User: What is the starting design, and how does it sit on its target?

Target: MSGIRIRTRNGEYRAELDGSDISNAIWLSLPFRTAINMMGGQIYFEMPIDHADPKEMVTKLNVGDIAYWPKVGALCFFYGPTPLSGDDRLPVSRYPVTKIGRMIDDCSSMEDAGDRQHITIEQAF

Starting nanobody: QVQLVESGGGLVQAGGSLRLSCAASGIIFSDYSMAWYRQDPGKQRALVARILTTGGTTYDDSVKGRFTISRDNAKNTVHLQMNSLKPEDTAVYYCNAINIRLEEDYWGQGTQVTVSS

Predicted starting complex, target first:
Amino acid sequence: MSGIRIRTRNGEYRAELDGSDISNAIWLSLPFRTAINMMGGQIYFEMPIDHADPKEMVTKLNVGDIAYWPKVGALCFFYGPTPLSGDDRLPVSRYPVTKIGRMIDDCSSMEDAGDRQHITIEQAF
Amino acid sequence: QVQLVESGGGLVQAGGSLRLSCAASGIIFSDYSMAWYRQDPGKQRALVARILTTGGTTYDDSVKGRFTISRDNAKNTVHLQMNSLKPEDTAVYYCNAINIRLEEDYWGQGTQVTVSS
Repeated sequence: MSGIRIRTRNGEYRAELDGSDISNAIWLSLPFRTAINMMGGQIYFEMPIDHADPKEMVTKLNVGDIAYWPKVGALCFFYGPTPLSGDDRLPVSRYPVTKIGRMIDDCSSMEDAGDRQHITIEQAF
Repeated sequence: QVQLVESGGGLVQAGGSLRLSCAASGIIFSDYSMAWYRQDPGKQRALVARILTTGGTTYDDSVKGRFTISRDNAKNTVHLQMNSLKPEDTAVYYCNAINIRLEEDYWGQGTQVTVSS
């Protein structure tokens, strides 16, 4: 439902959020700029929002998934295999997360976003 | 060595207030998300409140509006202001610190809160 634009040092990516309570809280907090953490095919960072606890949590995801990690209040972008991925090379989160959206554009170049570099997330209309 | 030391627990009558404190040492405090958990006998620890490195907060529904978590990065402390206490709030309360990059968390020894009728 709600579109966002993700900008890294090396690229720009469109995504859609699913309209959940968490995704709506994120969308209303944009624009947002912060430093990123990277671990395998995952970008993650704290995103301070008010939210209700999610009902559905997963550890296995698809490339392009956007998820929220409620234990530490982090937003996650999964652009490739992570350290726990198996032979299917799908991303696996070490922690339970709730899926809140997907990147529309090819996100493979996110591997060059640069650990500790900045990300900017904006509303897209 | 990392230490988290809780204080401020005790016995209080229903409707009363307590302020829990947790003093941290051995970490760069501003890099850690801090939380209070409670543990009932025979159960796993449950999140009560969390405060992120950036100041954002999350509360369990049962304490929303009654408890307030806060942090003082200059003093390396996190606090839980517990108002309108109920007998159901009786538990051991634990301070927790986690750094999302290290994927390690630390725990205090716990402080008993007892709310009498």

Model: The target is an archaeal cyclophilin TM1367-like domain-containing protein, and the model finds no reliable placement for the nanobody on it. All structures and binding effects here are computed, so however reasonable they seem, none is a measurement. Residues are numbered sequentially along each chain, not by an antibody scheme.

User: What does changing the binder's Ser33 to Asp, in CDR1, do?

Model: This candidate is less likely to bind, by the model. Neither version settles into a dependable pose, so contacts cannot explain the difference. The starting design remains the current lead.

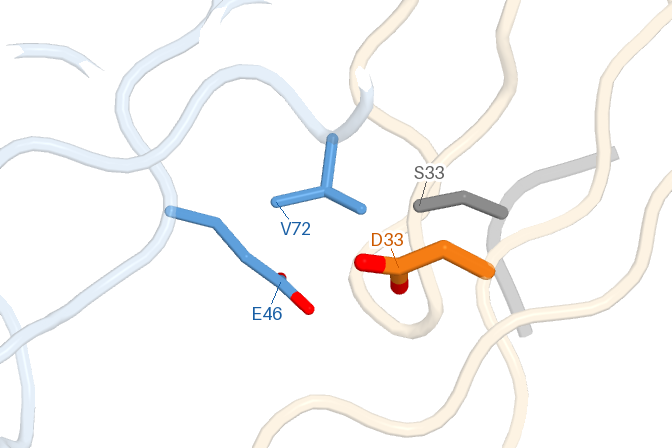
Ser33 to Asp near target Glu46 and Val72, with the old side chain gray, the new one orange and target residues blue. Dashes in these pictures mark polar contacts in a single prediction; the text follows the consensus of the predictions, so the two can differ.

User: And Arg50 to Tyr with Thr53 to Ser, in CDR2?

Model: The pair is predicted to be harmful and is dropped. The binder's position is still uncertain, leaving no trustworthy contacts to compare.

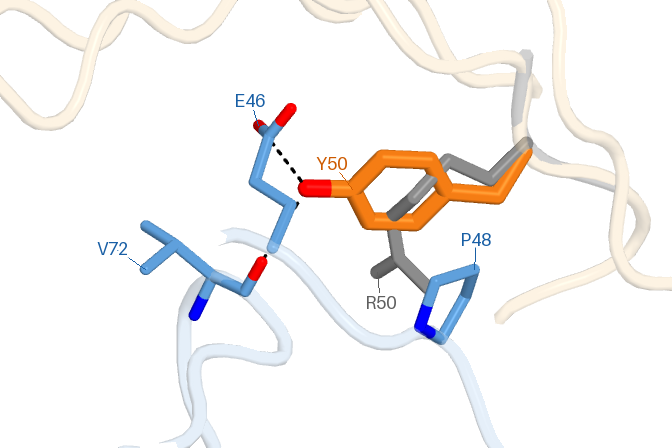
Arg50 to Tyr, with the old binder laid onto the new pose, beside target Glu46, Pro48 and Val72.

User: What about Glu103 to Leu, in CDR3?

Model: Predicted affinity rises, and this becomes the current lead. A credible pose now appears, with Leu103 resting against the target's Met39, Trp69, Arg94 and Tyr95 and hydrogen bonding to Tyr95 through its backbone. That patch is largely hydrophobic, so it probably accepts leucine more readily than a carboxylate, which is costly to remove from water.

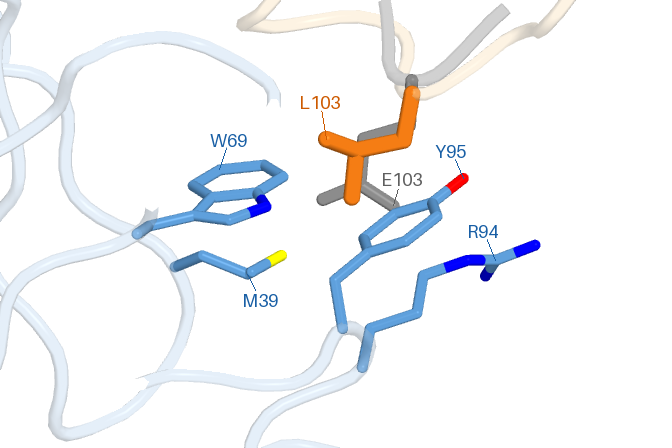
Glu103 to Leu beside target Met39, Trp69, Arg94 and Tyr95.

User: How does Arg101 to Gln fare in the same loop?

Model: It is predicted to destabilize the complex. Arg101 packs against the target's Asn37, hydrogen bonds to it and forms a salt bridge with Asp115. Glutamine keeps only the hydrogen bond. The salt bridge and packing seem to outweigh any repulsion from the target's nearby Arg116, so arginine stays.

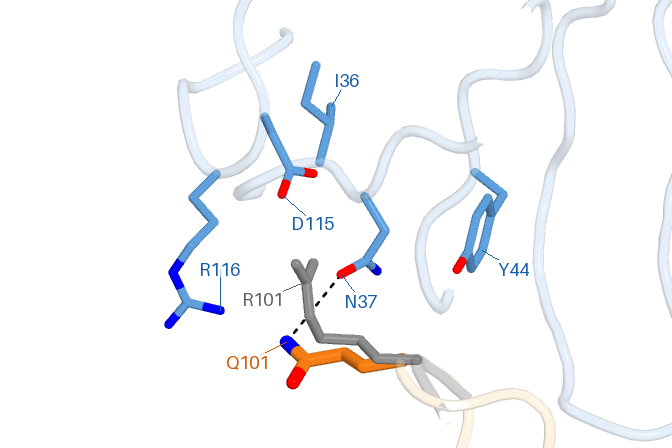
Arg101 to Gln among target Ile36, Asn37, Tyr44, Asp115 and Arg116.

User: Suppose Ser33 goes to Tyr and Leu103 to Val.

Model: That candidate is predicted to bind far more weakly and is discarded. Ser33 only grazes the target's Lys71 and Val72, while Leu103 covers the Met39 and Trp69 patch, and after the changes no reliable pose remains. Tyrosine may crowd the interface, or the shorter valine may fall short of the patch, but their effects cannot be separated.

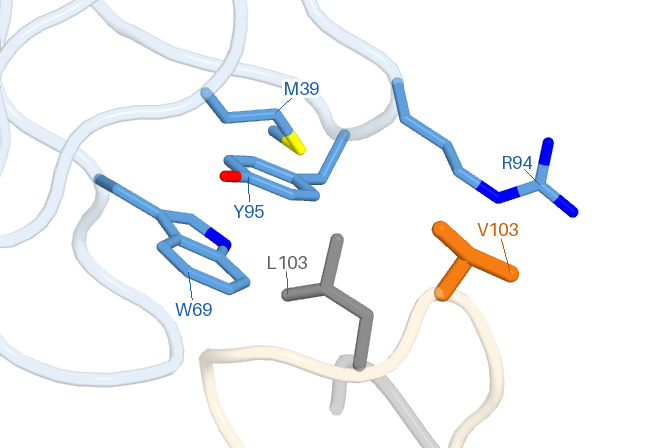
Leu103 to Val beside target Met39, Trp69, Arg94 and Tyr95.

User: What happens with Ile100 to Leu, in CDR3?

Model: It is predicted to be harmless, with no clear gain. Both residues lie against the target's Tyr44 and Val72 and make a backbone hydrogen bond to Tyr44. They share size and hydrophobic character, and the branching seems to matter little here. The current lead keeps Ile100.

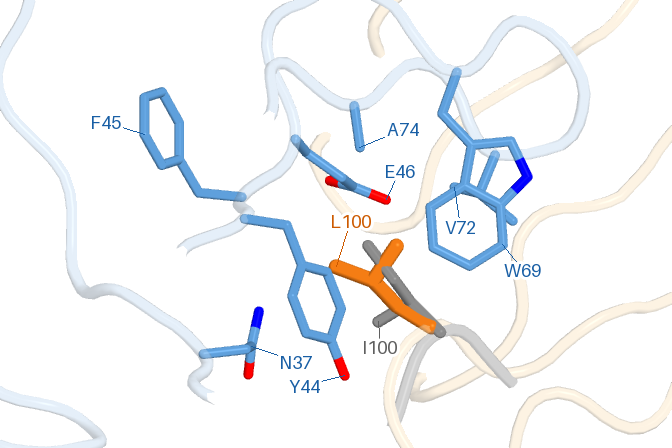
Ile100 to Leu among target Asn37, Tyr44, Phe45, Glu46, Trp69, Val72 and Ala74.

User: And Leu103 to Trp?

Model: Predicted affinity falls, so leucine stays. Tryptophan covers the same patch and adds packing and a hydrogen bond with the target's Tyr44, but loses the backbone bond to Tyr95. Elsewhere, the binder's Thr53 and Thr54 lose hydrogen bonds to target Glu46, while Ser33 gains one. The bulky ring may shift the whole binder, costing more than its added contacts provide.

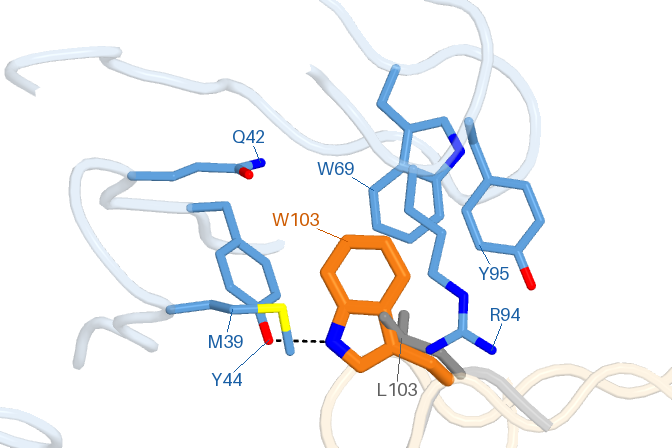
Leu103 to Trp among target Met39, Gln42, Tyr44, Trp69, Arg94 and Tyr95.

User: What about Leu52 to Phe with Gly56 to Phe, in CDR2?

Model: Together they are predicted to stabilize the complex, and both enter the current lead. Phe52 keeps leucine's contacts with the target's Glu46, Pro48 and Gly73, though not Val72. Gly56 only brushes Pro48, whereas Phe56 lies against Pro48 and Ile49. The binder's Lys64 also gains a salt bridge with target Asp50, while Thr54 loses its hydrogen bond to Glu46. Aromatic rings pack well on proline, which may explain the gain, but neither change can be credited alone.

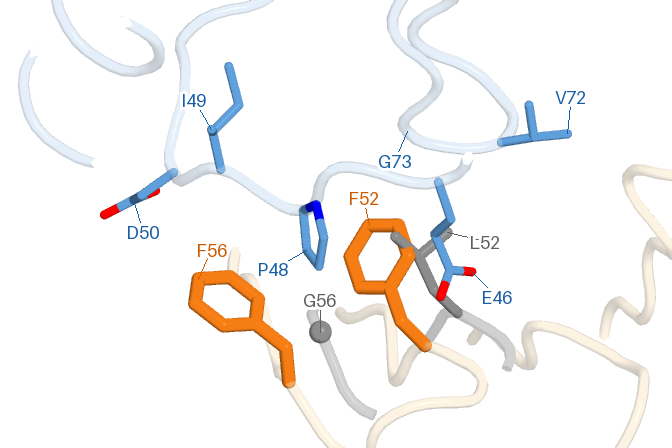
Leu52 to Phe and Gly56 to Phe beside target Glu46, Pro48, Ile49, Asp50, Val72 and Gly73.

User: How does Ile98 to Phe with Ile100 to Leu do, in CDR3?

Model: This candidate is predicted to bind more tightly and becomes the current lead. Position 98 trades the target's Lys71 for Trp69 while keeping Val72. Position 100 keeps Tyr44, Phe45 and Glu46, and trades Val72 for Trp69 and Ala74. The binder's Arg50 and Phe52 now touch Val72, and Arg101 gains a backbone hydrogen bond to Tyr44.

Better packing around Trp69 plausibly offsets two losses, Leu103's backbone bond to Tyr95 and Asp105's salt bridge with Lys71. Leu100 alone was neutral in an earlier design, which points toward Phe98 or the combination.

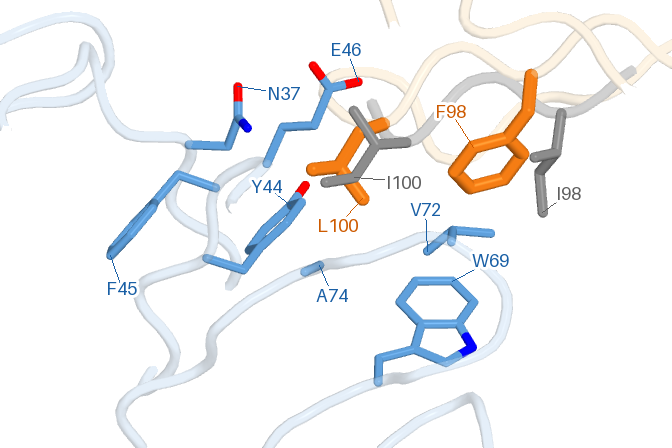
Ile100 to Leu and Ile98 to Phe among target Asn37, Tyr44, Phe45, Glu46, Trp69, Val72 and Ala74.

User: What about Thr54 to Ser in CDR2, with Glu104 to Ile and Asp105 to Glu in CDR3?

Model: The trio is predicted to be helpful, and all three carry into the current lead. Position 54 only skims the target's Glu46 and Pro48 either way, and position 104 makes no lasting contact. Glu105 forms a salt bridge with target Lys71, which Asp105 no longer makes. Glutamate's extra reach is a plausible cause, though the other changes may contribute.

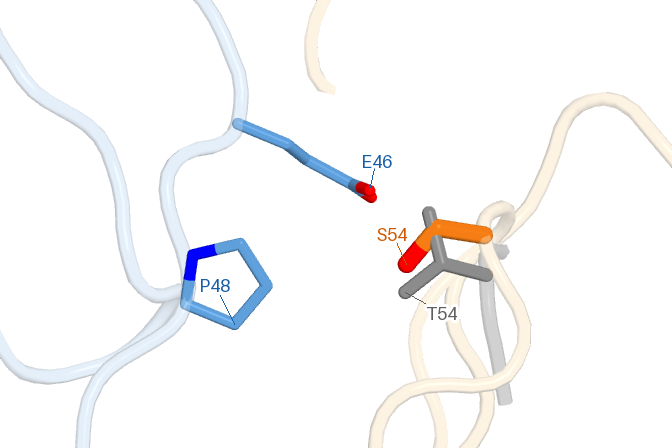
Thr54 to Ser beside target Glu46 and Pro48.

User: Does Ile104 to Ala make a difference?

Model: Predicted affinity is about the same. Neither side chain holds any steady contact with the target, which suggests isoleucine's bulk adds little. The current lead keeps Ile104.

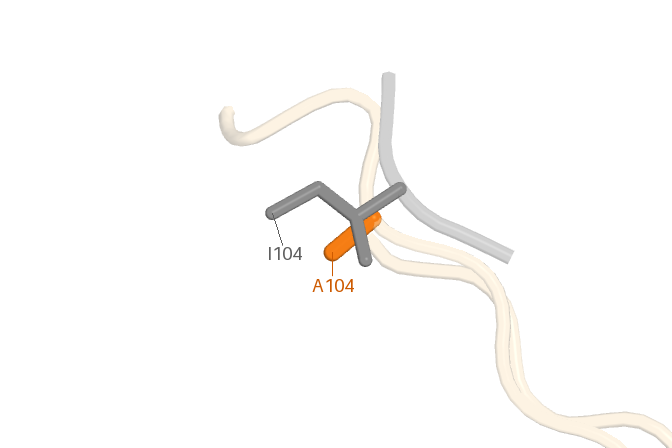
Ile104 to Ala, with no target residue close enough to be drawn.

User: And Phe52 to Arg with Phe56 to Tyr?

Model: The model makes this candidate far less likely to bind, and both phenylalanines stay. Their rings cover the target's Glu46, Pro48, Ile49, Val72 and Gly73, and with the replacements the pose becomes uncertain. A charge on this largely nonpolar surface is a likely problem, though tyrosine's hydroxyl could share the blame.

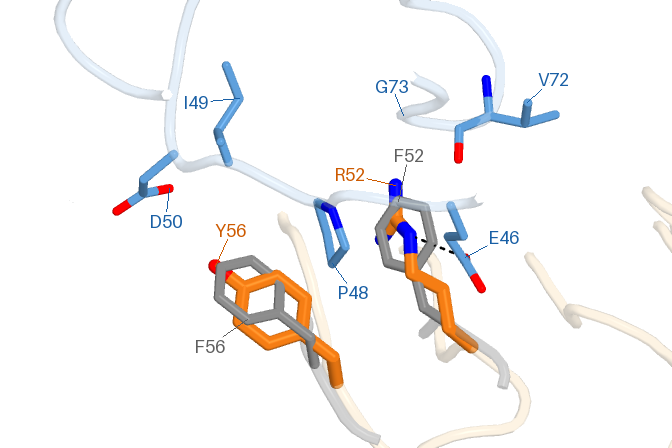
Phe52 to Arg and Phe56 to Tyr beside target Glu46, Pro48, Ile49, Asp50, Val72 and Gly73.

User: What of Ser54 to Pro, Thr57 to Lys and Leu100 to Asn?

Model: These are predicted to destabilize the complex greatly, and none is kept. Ser54 and Thr57 sit at the edge of the interface, the latter just touching target Asp50, while Leu100 nestles among Tyr44, Phe45, Glu46, Trp69 and Ala74. No dependable pose survives. A polar amide in that hydrophobic site is a natural suspect, but proline could also distort CDR2, and no change is isolated.

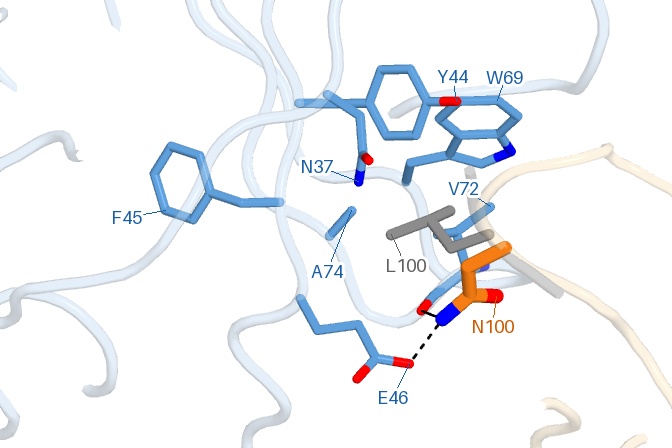
Leu100 to Asn among target Asn37, Tyr44, Phe45, Glu46, Trp69, Val72 and Ala74.

User: What does Phe52 to Lys do by itself?

Model: Predicted affinity falls sharply, so Phe52 stays. Lysine still touches the target's Glu46 and hydrogen bonds to the backbone of Met47 and Gly73, but gives up packing on Pro48, Val72 and Gly73. The binder's neighboring Thr53 also loses its packing and backbone hydrogen bond with Glu46. Polar bonds apparently cannot replace hydrophobic cover here, which also fits the arginine candidate.

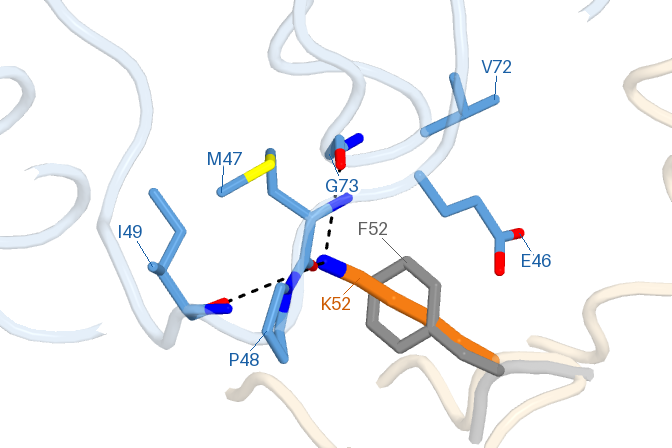
Phe52 to Lys among target Glu46, Met47, Pro48, Ile49, Val72 and Gly73.

User: And Phe52 to Leu with Leu103 to Pro?

Model: The pair is predicted to be very harmful and is set aside. Leu52 retains the target's Glu46 and Pro48 but not Val72 or Gly73, and Pro103 retains Met39 but not Trp69. Thr53 again loses its packing and backbone bond with Glu46. Both hydrophobic contacts shrink, and proline may also constrain CDR3. Leu52 supported a pose in earlier designs, so proline is suspect, but that remains an inference.

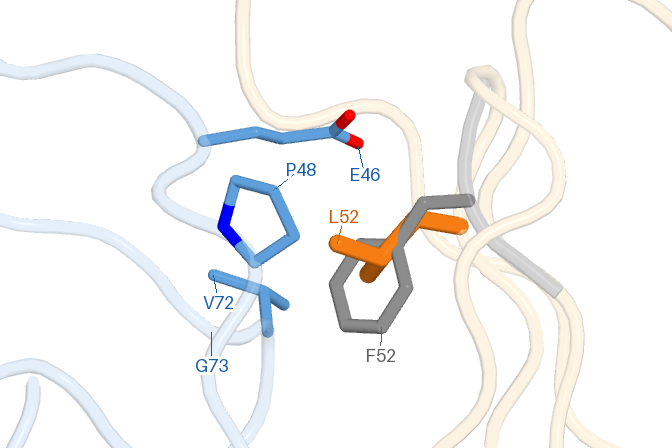
Phe52 to Leu beside target Glu46, Pro48, Val72 and Gly73.

User: Which design comes out best overall?

Model: It is the current lead, which differs from the start by Phe52, Ser54, Phe56, Phe98, Leu100, Leu103, Ile104 and Glu105. It has a confidently modelled interface and is predicted to bind far more tightly than the starting design.

Its sequence: QVQLVESGGGLVQAGGSLRLSCAASGIIFSDYSMAWYRQDPGKQRALVARIFTSGFTTYDDSVKGRFTISRDNAKNTVHLQMNSLKPEDTAVYYCNAFNLRLLIEYWGQGTQVTVSS

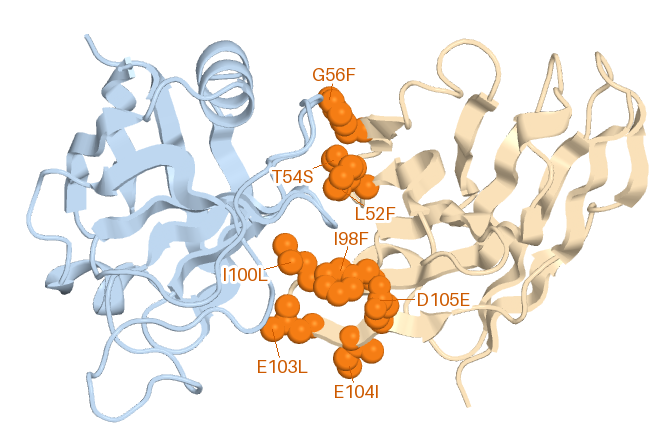
The whole final complex, with the target pale blue, the binder pale orange and the side chains that differ from the start as orange spheres.

User: So what does this target want from a binder?

Model: The predictions favor hydrophobic cover in two areas. On the target's strands around Met39, Tyr44 and Trp69, CDR3 does best with an aromatic ring at 98 and medium aliphatic side chains at 100 and 103, leucine in both. Around the target's Pro48, Ile49 and Val72, CDR2 does best with phenylalanines at 52 and 56.

Polar partners surround this core. The binder's Thr53 hydrogen bonds to target Glu46, and Arg50 to the backbone of Lys71, while Arg101 pairs with Asp115 and Glu105 with Lys71. Position 104 appears tolerant of size.

The predictions argue against a positive charge at 52, glutamate or bulky tryptophan at 103, and giving up Arg101 for glutamine. Asparagine at 100 and valine or proline at 103 also look risky, though each appears only alongside other changes.